A binder to this Streptomyces SnoaL-like domain-containing protein faces a problem of mixed chemistry. The site is a pocket lined with aromatic and aliphatic side chains, but it also holds polar and acidic groups that are costly to strip of water.

The target sequence is: MTVPTSREVLEGFLSALQAHGARQAFERYAVEDYVQHNPNAGKGREGAIAYLEEEAAKGGRATVKRIIGDGEMVALHLHMEFADGSPDLAIVDIWRVENGKLVEHWGVAQEISKASVSAMF

The starting nanobody is: QVQLVESGGGLVQAGGSLRLSCAASGFSSNILMQRWYRQAPGKEREWVAAIYGGNGNRYYADSVKGRFTISRDNAKNTVYLQMNSLKPEDTAVYYCNVMRGSGFFLFLQYWGQGTQVTVSA

Computed backbone of the complex, before any changes:
Amino acid sequence: MTVPTSREVLEGFLSALQAHGARQAFERYAVEDYVQHNPNAGKGREGAIAYLEEEAAKGGRATVKRIIGDGEMVALHLHMEFADGSPDLAIVDIWRVENGKLVEHWGVAQEISKASVSAMF
Amino acid sequence: QVQLVESGGGLVQAGGSLRLSCAASGFSSNILMQRWYRQAPGKEREWVAAIYGGNGNRYYADSVKGRFTISRDNAKNTVYLQMNSLKPEDTAVYYCNVMRGSGFFLFLQYWGQGTQVTVSA
């Protein structure tokens, strides 16, 4: 049996999020002591589940633009649209994967400007 | 410790003006947006205005465009909503919101307690 690539782990996680929700996706694809690099985040996998369940209840749309995997690292580039009409964000979420599990997460977000000389996506 | 304190609500006649303030404390970097929402009795809370944390670009719901202006005083850590040409339909509790975080899988939102705005005919 082969160990899944970091890209395959992320793709499985995203599919499980879509089909089954945050709790099942995180319990299947993330370690219990999952690390997020934000001082106000809840701790571990349970903190990430609680956060994402709250965000899912608000609606909106996150559209995948690119997935880039390299060794244990995988990045997700996406366009976030909020259901309430507030302005969009361009986002990159980055994970480290170990033994087929998401173990560590970083991210950046960028405002979307209509004055940009190049398309934002 | 993040805190948001709103002020400036009150009773005003149609055509009048009010300026709401939202004093923020306990925030570091990673502020993505600062926003105003409102909720009329028996209605769902709706987005009113937003200002991006980085570039300061400002956005408005169609119902308030041209009448309301969001602004920020970084020295005072305060966001304002200048409301002009007020209509009875603007009657609502107005809420200050700060969104911070570093990616779709970690947005944190903070809400003030709200300030009542009542516009009489």
């Amino acid at each position: 049996m082969t160990v899944p690539t970091s890209r395959e782990v992320l793709e499985g996680f995203l599919s499980a999020l879509q089909a089954h929700g945050a709790r099942q996706a995180f319990e299947r694809y993330a370690v219990e002591d999952y690390v997020q690099h934000n001082p106000n985040a809840g701790k571990g996998r349970e903190g990430a589940i609680a956060y994402l369940e709250e965000e899912a209840a608000k609606g909106g749309r996150a559209t995948v633009k690119r997935i880039i995997g390299d060794g244990e690292m995988v990045a997700l580039h996406l366009h976030m649209e909020f259901a309430d009409g507030s302005p969009d964000l361009a986002i990159v979420d980055i994970w480290r994967v170990e033994n087929g599990k998401l173990v560590e997460h970083w991210g950046v977000a960028q405002e979307i400007s209509k004055a940009s000389v190049s398309a934002m996506f | 410790q993040v805190q948001l304190v709103e002020s400036g609500g009150g009773l005003v006649q149609a055509g009048g003006s009010l300026r709401l303030s939202c004093a923020a404390s306990g925030f570091s970097s990673n502020i993505l947006m600062q926003r105003w929402y409102r909720q009329a009795p028996g209605k769902e809370r709706e987005w009113v205005a937003a200002i991006y944390g980085g570039n300061g670009n400002r956005y408005y719901a169609d119902s308030v465009k041209g009448r309301f202006t969001i602004s920020r005083d970084n020295a005072k850590n305060t966001v304002y909503l200048q409301m002009n040409s007020l209509k009875p339909e603007d009657t609502a509790v107005y809420y200050c919101n700060v969104m911070r975080g570093s990616g779709f899988f970690l947005f944190l939102q903070y809400w003030g307690q709200g300030t009542q705005v009542t516009v009489s005919a």

All structures and outcomes here are computed rather than measured, and come from evaluating the interface of each predicted complex. Numbering is sequential along each chain, not an antibody scheme. Each trial makes replacements in the baseline, the best nanobody so far.

## Trial 1: p.Leu108Asp

Leu108 in the binder's CDR3 rests against target Asn38 and Asn40. With aspartate, predicted affinity is about the same, and the baseline stays. Asp108 still touches Asn40, and both it and binder Ser102 hydrogen-bond to Asn38, perhaps just repaying the cost of desolvation.

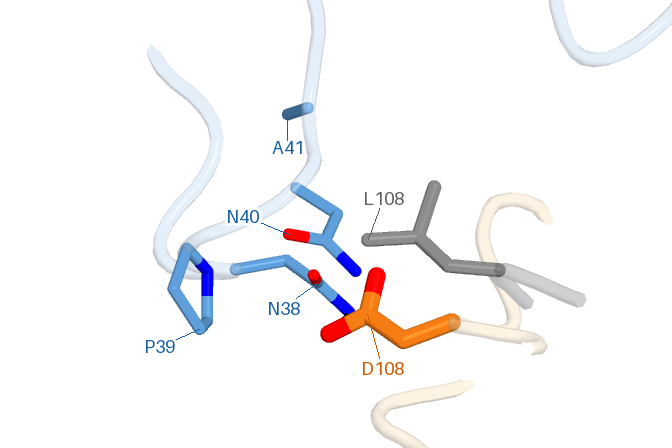
Binder p.Leu108Asp near target Asn38 and Asn40, with the old side chain gray, the new one orange and target residues blue. Throughout, dashed lines are the polar contacts of just the one model drawn; only those that persist from model to model count as bonds in the text.

## Trial 2: p.Tyr52Phe

Tyr52 in CDR2 lies against target Pro87 and Glu111 and hydrogen-bonds to the backbone of Asp88 and Ile112. Computed binding goes up without its hydroxyl, so Phe52 joins the baseline.

The ring keeps its packing and adds target Leu89. Glu111 exchanges backbone bonds from binder Gly54 and Asn55 for bonds with Asn57 and Tyr59, an arrangement that may suit the carboxylate better.

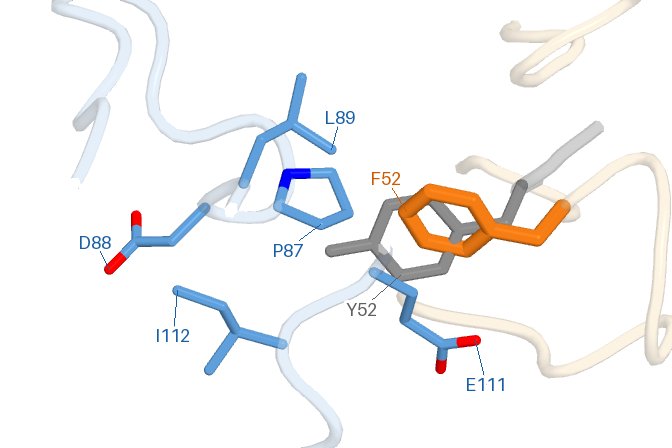
Binder p.Tyr52Phe beside target Pro87, Leu89 and Glu111.

## Trial 3: p.Asn57Val

Asn57 in CDR2 now touches and hydrogen-bonds to target Glu111. Valine scores far below the baseline and is dropped. No reliable pose emerges, so blaming the loss of a side-chain donor is only an inference.

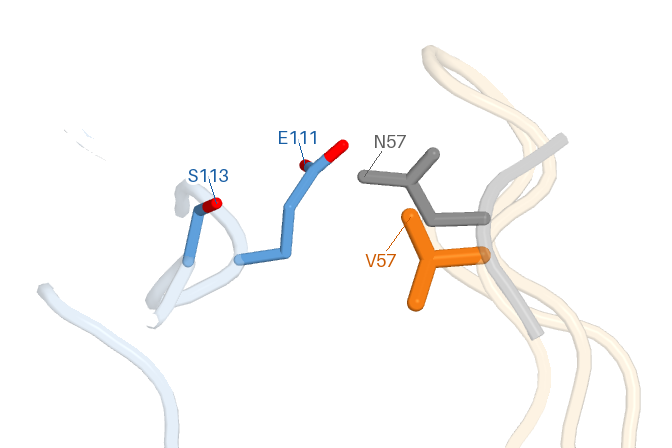
Binder p.Asn57Val with target Glu111 and Ser113.

## Trial 4: p.Met99Val

Met99 in CDR3 leans on target Phe82. Valine is expected to reduce affinity, and methionine stays. The branched side chain makes no consistent target contact, probably because it is too short.

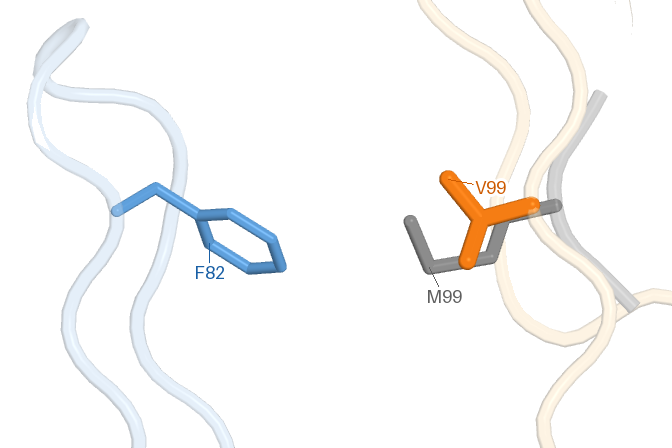
Binder p.Met99Val with target Phe82.

## Trial 5: p.Phe105Leu

Phe105 in CDR3 sits in the pocket among target Phe13, Leu17, Leu52, Asp93, Trp95 and His105. Predicted affinity is lower with leucine, which is not kept. It reaches only Leu52, likely leaving the aromatic pocket underfilled.

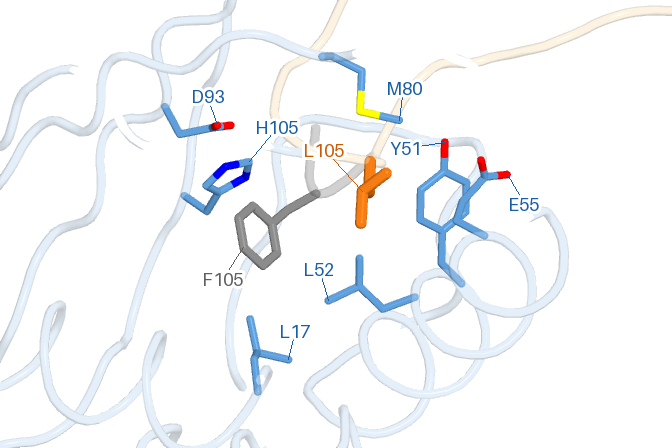
Binder p.Phe105Leu among target Leu17, Leu52, Asp93 and His105.

## Trial 6: p.Leu108Asp

Binder Leu108, still against target Asn38 and Asn40, is replaced again, now with Phe52 present. Aspartate scores above the baseline and is carried forward. It touches Asn38, while binder Phe104 loses a backbone bond to target Tyr51. These contacts do not explain the gain.

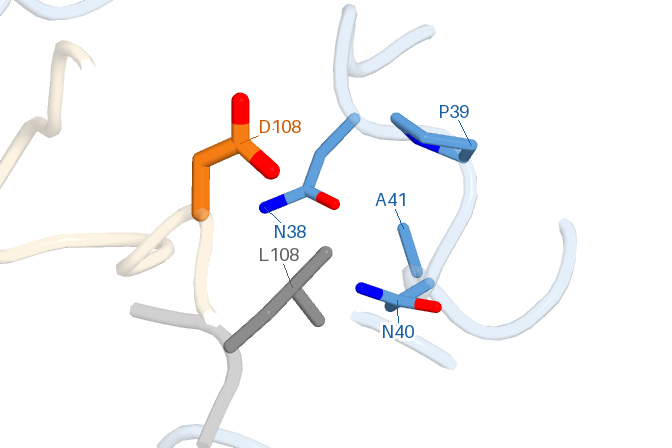
Binder p.Leu108Asp by the target loop from Asn38 to Ala41.

## Trial 7: p.Leu106Ser

Leu106 in CDR3 contacts target Gln36, Asn38, Ala41 and Tyr51. Serine is predicted to stabilize the complex and enters the baseline.

Ser106 hydrogen-bonds to Gln36 and, through its backbone, to Asn38. Binder Asp108 gains a bond to target Asn40, and the Phe104 bond to Tyr51 returns. A small hydroxyl side chain plausibly suits this amide-rich patch better than a hydrocarbon does.

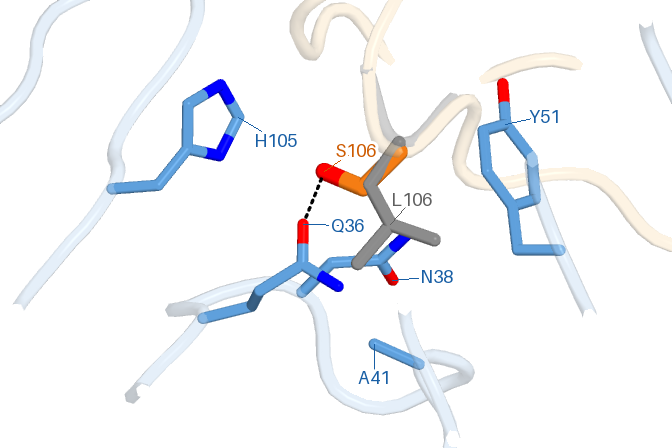
Binder p.Leu106Ser near target Gln36, Asn38 and Tyr51.

## Trial 8: p.Gly101Phe

Gly101 in CDR3 only grazes target Gly107. With phenylalanine, computed binding goes down sharply, and glycine remains.

The ring reaches target Ile91, Val108 and Ala109, but binder Leu32, Met33 and Phe105 lose contact with target Gln110, Leu89 and His105, respectively. The added bulk may disturb how this version of the loop sits.

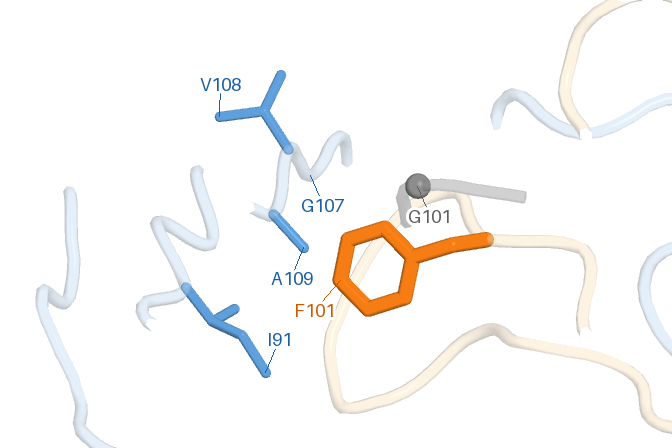
Binder p.Gly101Phe beside target Ile91, Val108 and Ala109.

## Trial 9: p.Phe105Leu

Binder Phe105 retains its pocket neighbors and now also has a backbone bond to target Asp93. On this baseline, leucine is expected to reduce affinity greatly, and it is set aside. It touches only target Phe13, Leu52 and Trp95, and binder Ser106 loses its bond to Gln36. Poorer filling again seems likely.

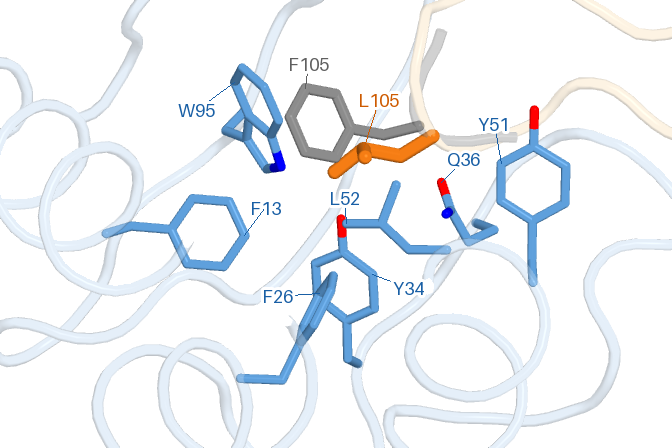
Binder p.Phe105Leu among target Phe13, Leu52 and Trp95.

## Trial 10: p.Met99Leu, p.Gly101Phe and p.Ser102Ala

These CDR3 residues make only glancing contacts: Met99 with target Phe82 and Leu89, Gly101 with Gly107, and Ser102 with Ile91 and Gly107 through Ala109. The combination scores far below the baseline and is discarded.

The pose shifts, with Phe101 against target Ile91 and Gly107 through Ala109, while Leu99 and Ala102 hardly engage. Binder Phe104 moves against target Phe13, Phe26 and Trp95, where it might compete with Phe105 for space.

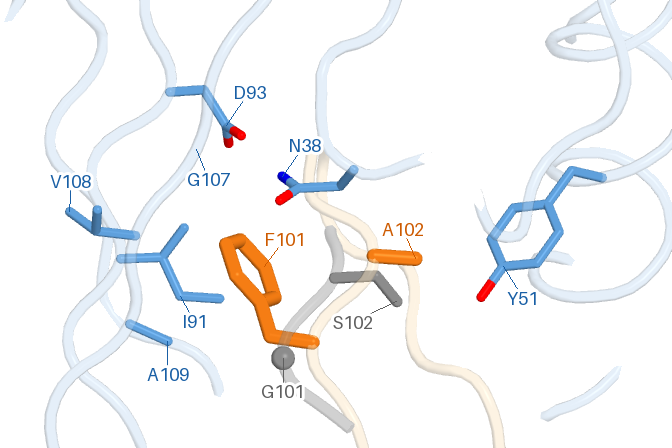
Binder p.Gly101Phe and p.Ser102Ala near target Asn38, Ile91 and Val108, with the old binder laid onto the new pose.

## Trial 11: p.Tyr59Trp

Tyr59 in CDR2 rests on target Pro87 and hydrogen-bonds to Glu111. Tryptophan is predicted to destabilize the complex, so tyrosine stays. Both interactions survive, although binder Tyr110 loses its bond to target Asn40. The local contacts offer no clear explanation.

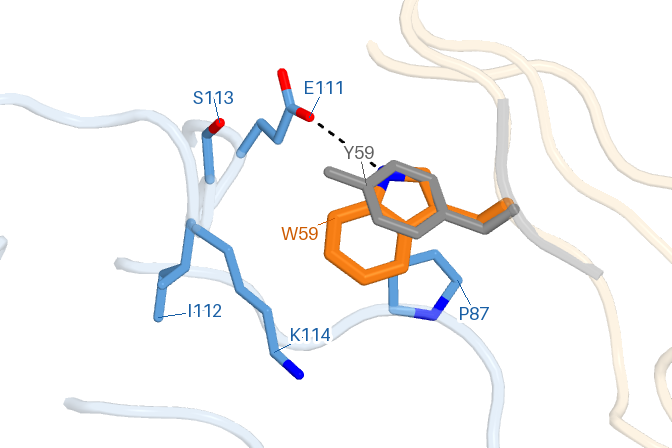
Binder p.Tyr59Trp beside target Pro87 and Glu111.

## Trial 12: p.Arg58Thr

Arg58 in CDR2 has no lasting contact with the target. Threonine leaves computed binding essentially unchanged and is not adopted. It finds no partner either, which suggests this position lies outside the interface.

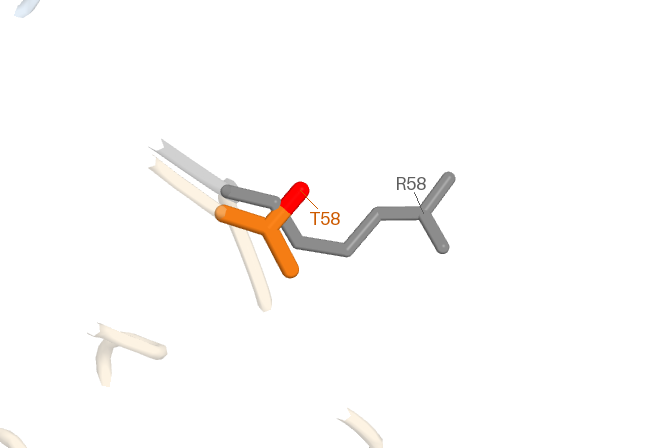
Binder p.Arg58Thr, with no target residue close enough to draw.

## Trial 13: p.Phe105Asp

Aspartate replaces the binder ring that contacts target Phe13, Trp95 and their pocket neighbors. Predicted affinity is lower, and the baseline holds.

Asp105 instead touches target Phe26, Ala48 and Leu52 and hydrogen-bonds to Tyr34. It also sits near target Asp93, so charge repulsion and lost aromatic packing probably outweigh the new bond.

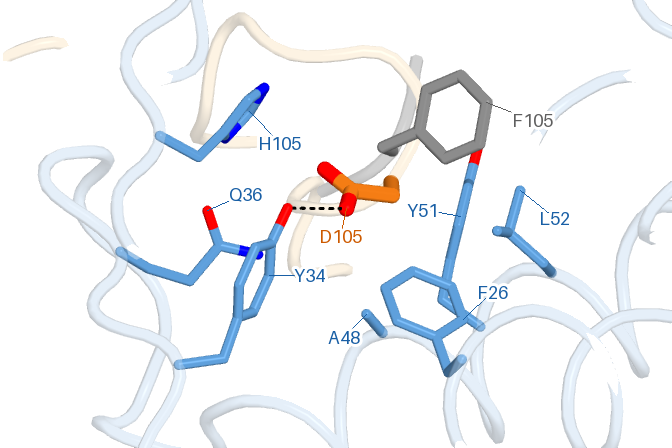
Binder p.Phe105Asp among target Phe26, Tyr34, Ala48 and Leu52.

## Trial 14: p.Met99Leu, p.Gly101Phe and p.Phe105Leu

Binder Met99 brushes target Phe82 and Leu89, Gly101 brushes Gly107, and Phe105 occupies the aromatic pocket. Together, the replacements are expected to enhance affinity, and all three join the baseline.

In a shifted pose, Leu99 meets target Phe82, Phe101 covers Ile91 and Gly107 through Ala109, and Leu105 lies against Leu52, Ala62 and Leu78. Binder Phe104 takes over the pocket around target Phe13.

Phe101 and Leu105 each score far below the same baseline alone, so the gain appears cooperative. Possibly Phe101 favors a loop arrangement in which Phe104 fills the pocket and the smaller Leu105 fits beside it. Leu99's share is not isolated.

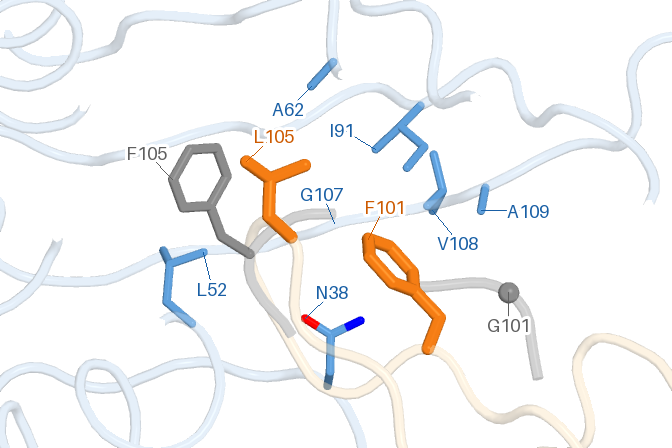
Binder p.Phe105Leu and p.Gly101Phe with target Leu52, Ala62, Ile91 and Val108.

## Trial 15: p.Tyr59Leu

Binder Tyr59 now lies against target Pro87 and Glu111. Computed binding goes down with leucine, so tyrosine is retained. Leu59 keeps only the Pro87 contact. Since tryptophan also scores below tyrosine, the position may need tyrosine's particular shape and polarity.

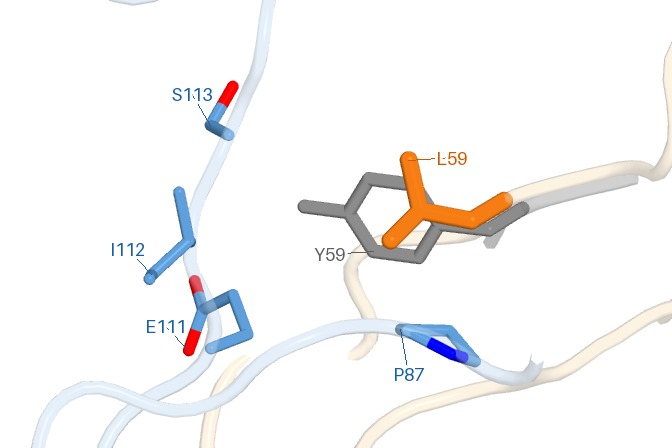
Binder p.Tyr59Leu beside target Pro87 and Glu111.

## What the predictions favor

The best design comes from trial 14 and carries p.Tyr52Phe, p.Met99Leu, p.Gly101Phe, p.Phe105Leu, p.Leu106Ser and p.Leu108Asp. It scores far above the starting nanobody, with a confidently predicted interface.

Its sequence is: QVQLVESGGGLVQAGGSLRLSCAASGFSSNILMQRWYRQAPGKEREWVAAIFGGNGNRYYADSVKGRFTISRDNAKNTVYLQMNSLKPEDTAVYYCNVLRFSGFLSFDQYWGQGTQVTVSA

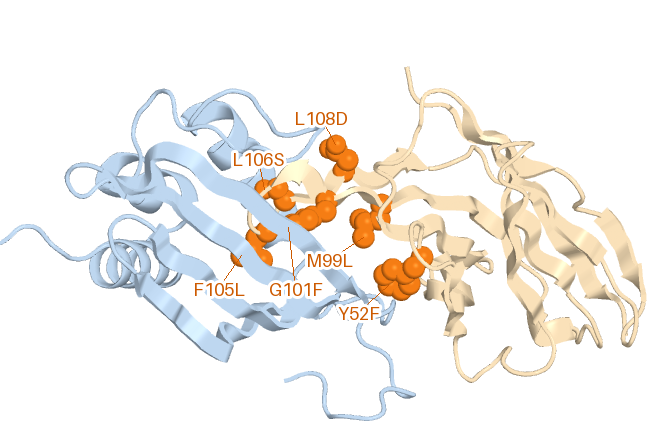
The final complex, with the target pale blue, the binder pale orange and side chains that differ from the start as orange spheres.

The predictions favor a CDR3 phenylalanine against target Phe13, Leu17 and Trp95, supplied by binder position 105 or, after the shift, 104. Hydrophobic Leu99, Phe101, Leu105 and Phe107 cover the surrounding surface, with the first three favored as a set. Binder positions 106 and 108 prefer serine and aspartate to leucine, although the aspartate's benefit depends on context and both end up against target Tyr51.

Outside the pocket, the favored binder places Phe52 and Tyr59 on target Pro87 and offers Asn55 and Asn57 as donors to Glu111. The predictions argue against valine at binder positions 57 or 99, tryptophan or leucine at 59, a carboxylate at 105, adding Phe101 alone, and removing the pocket's ring unless another takes its place.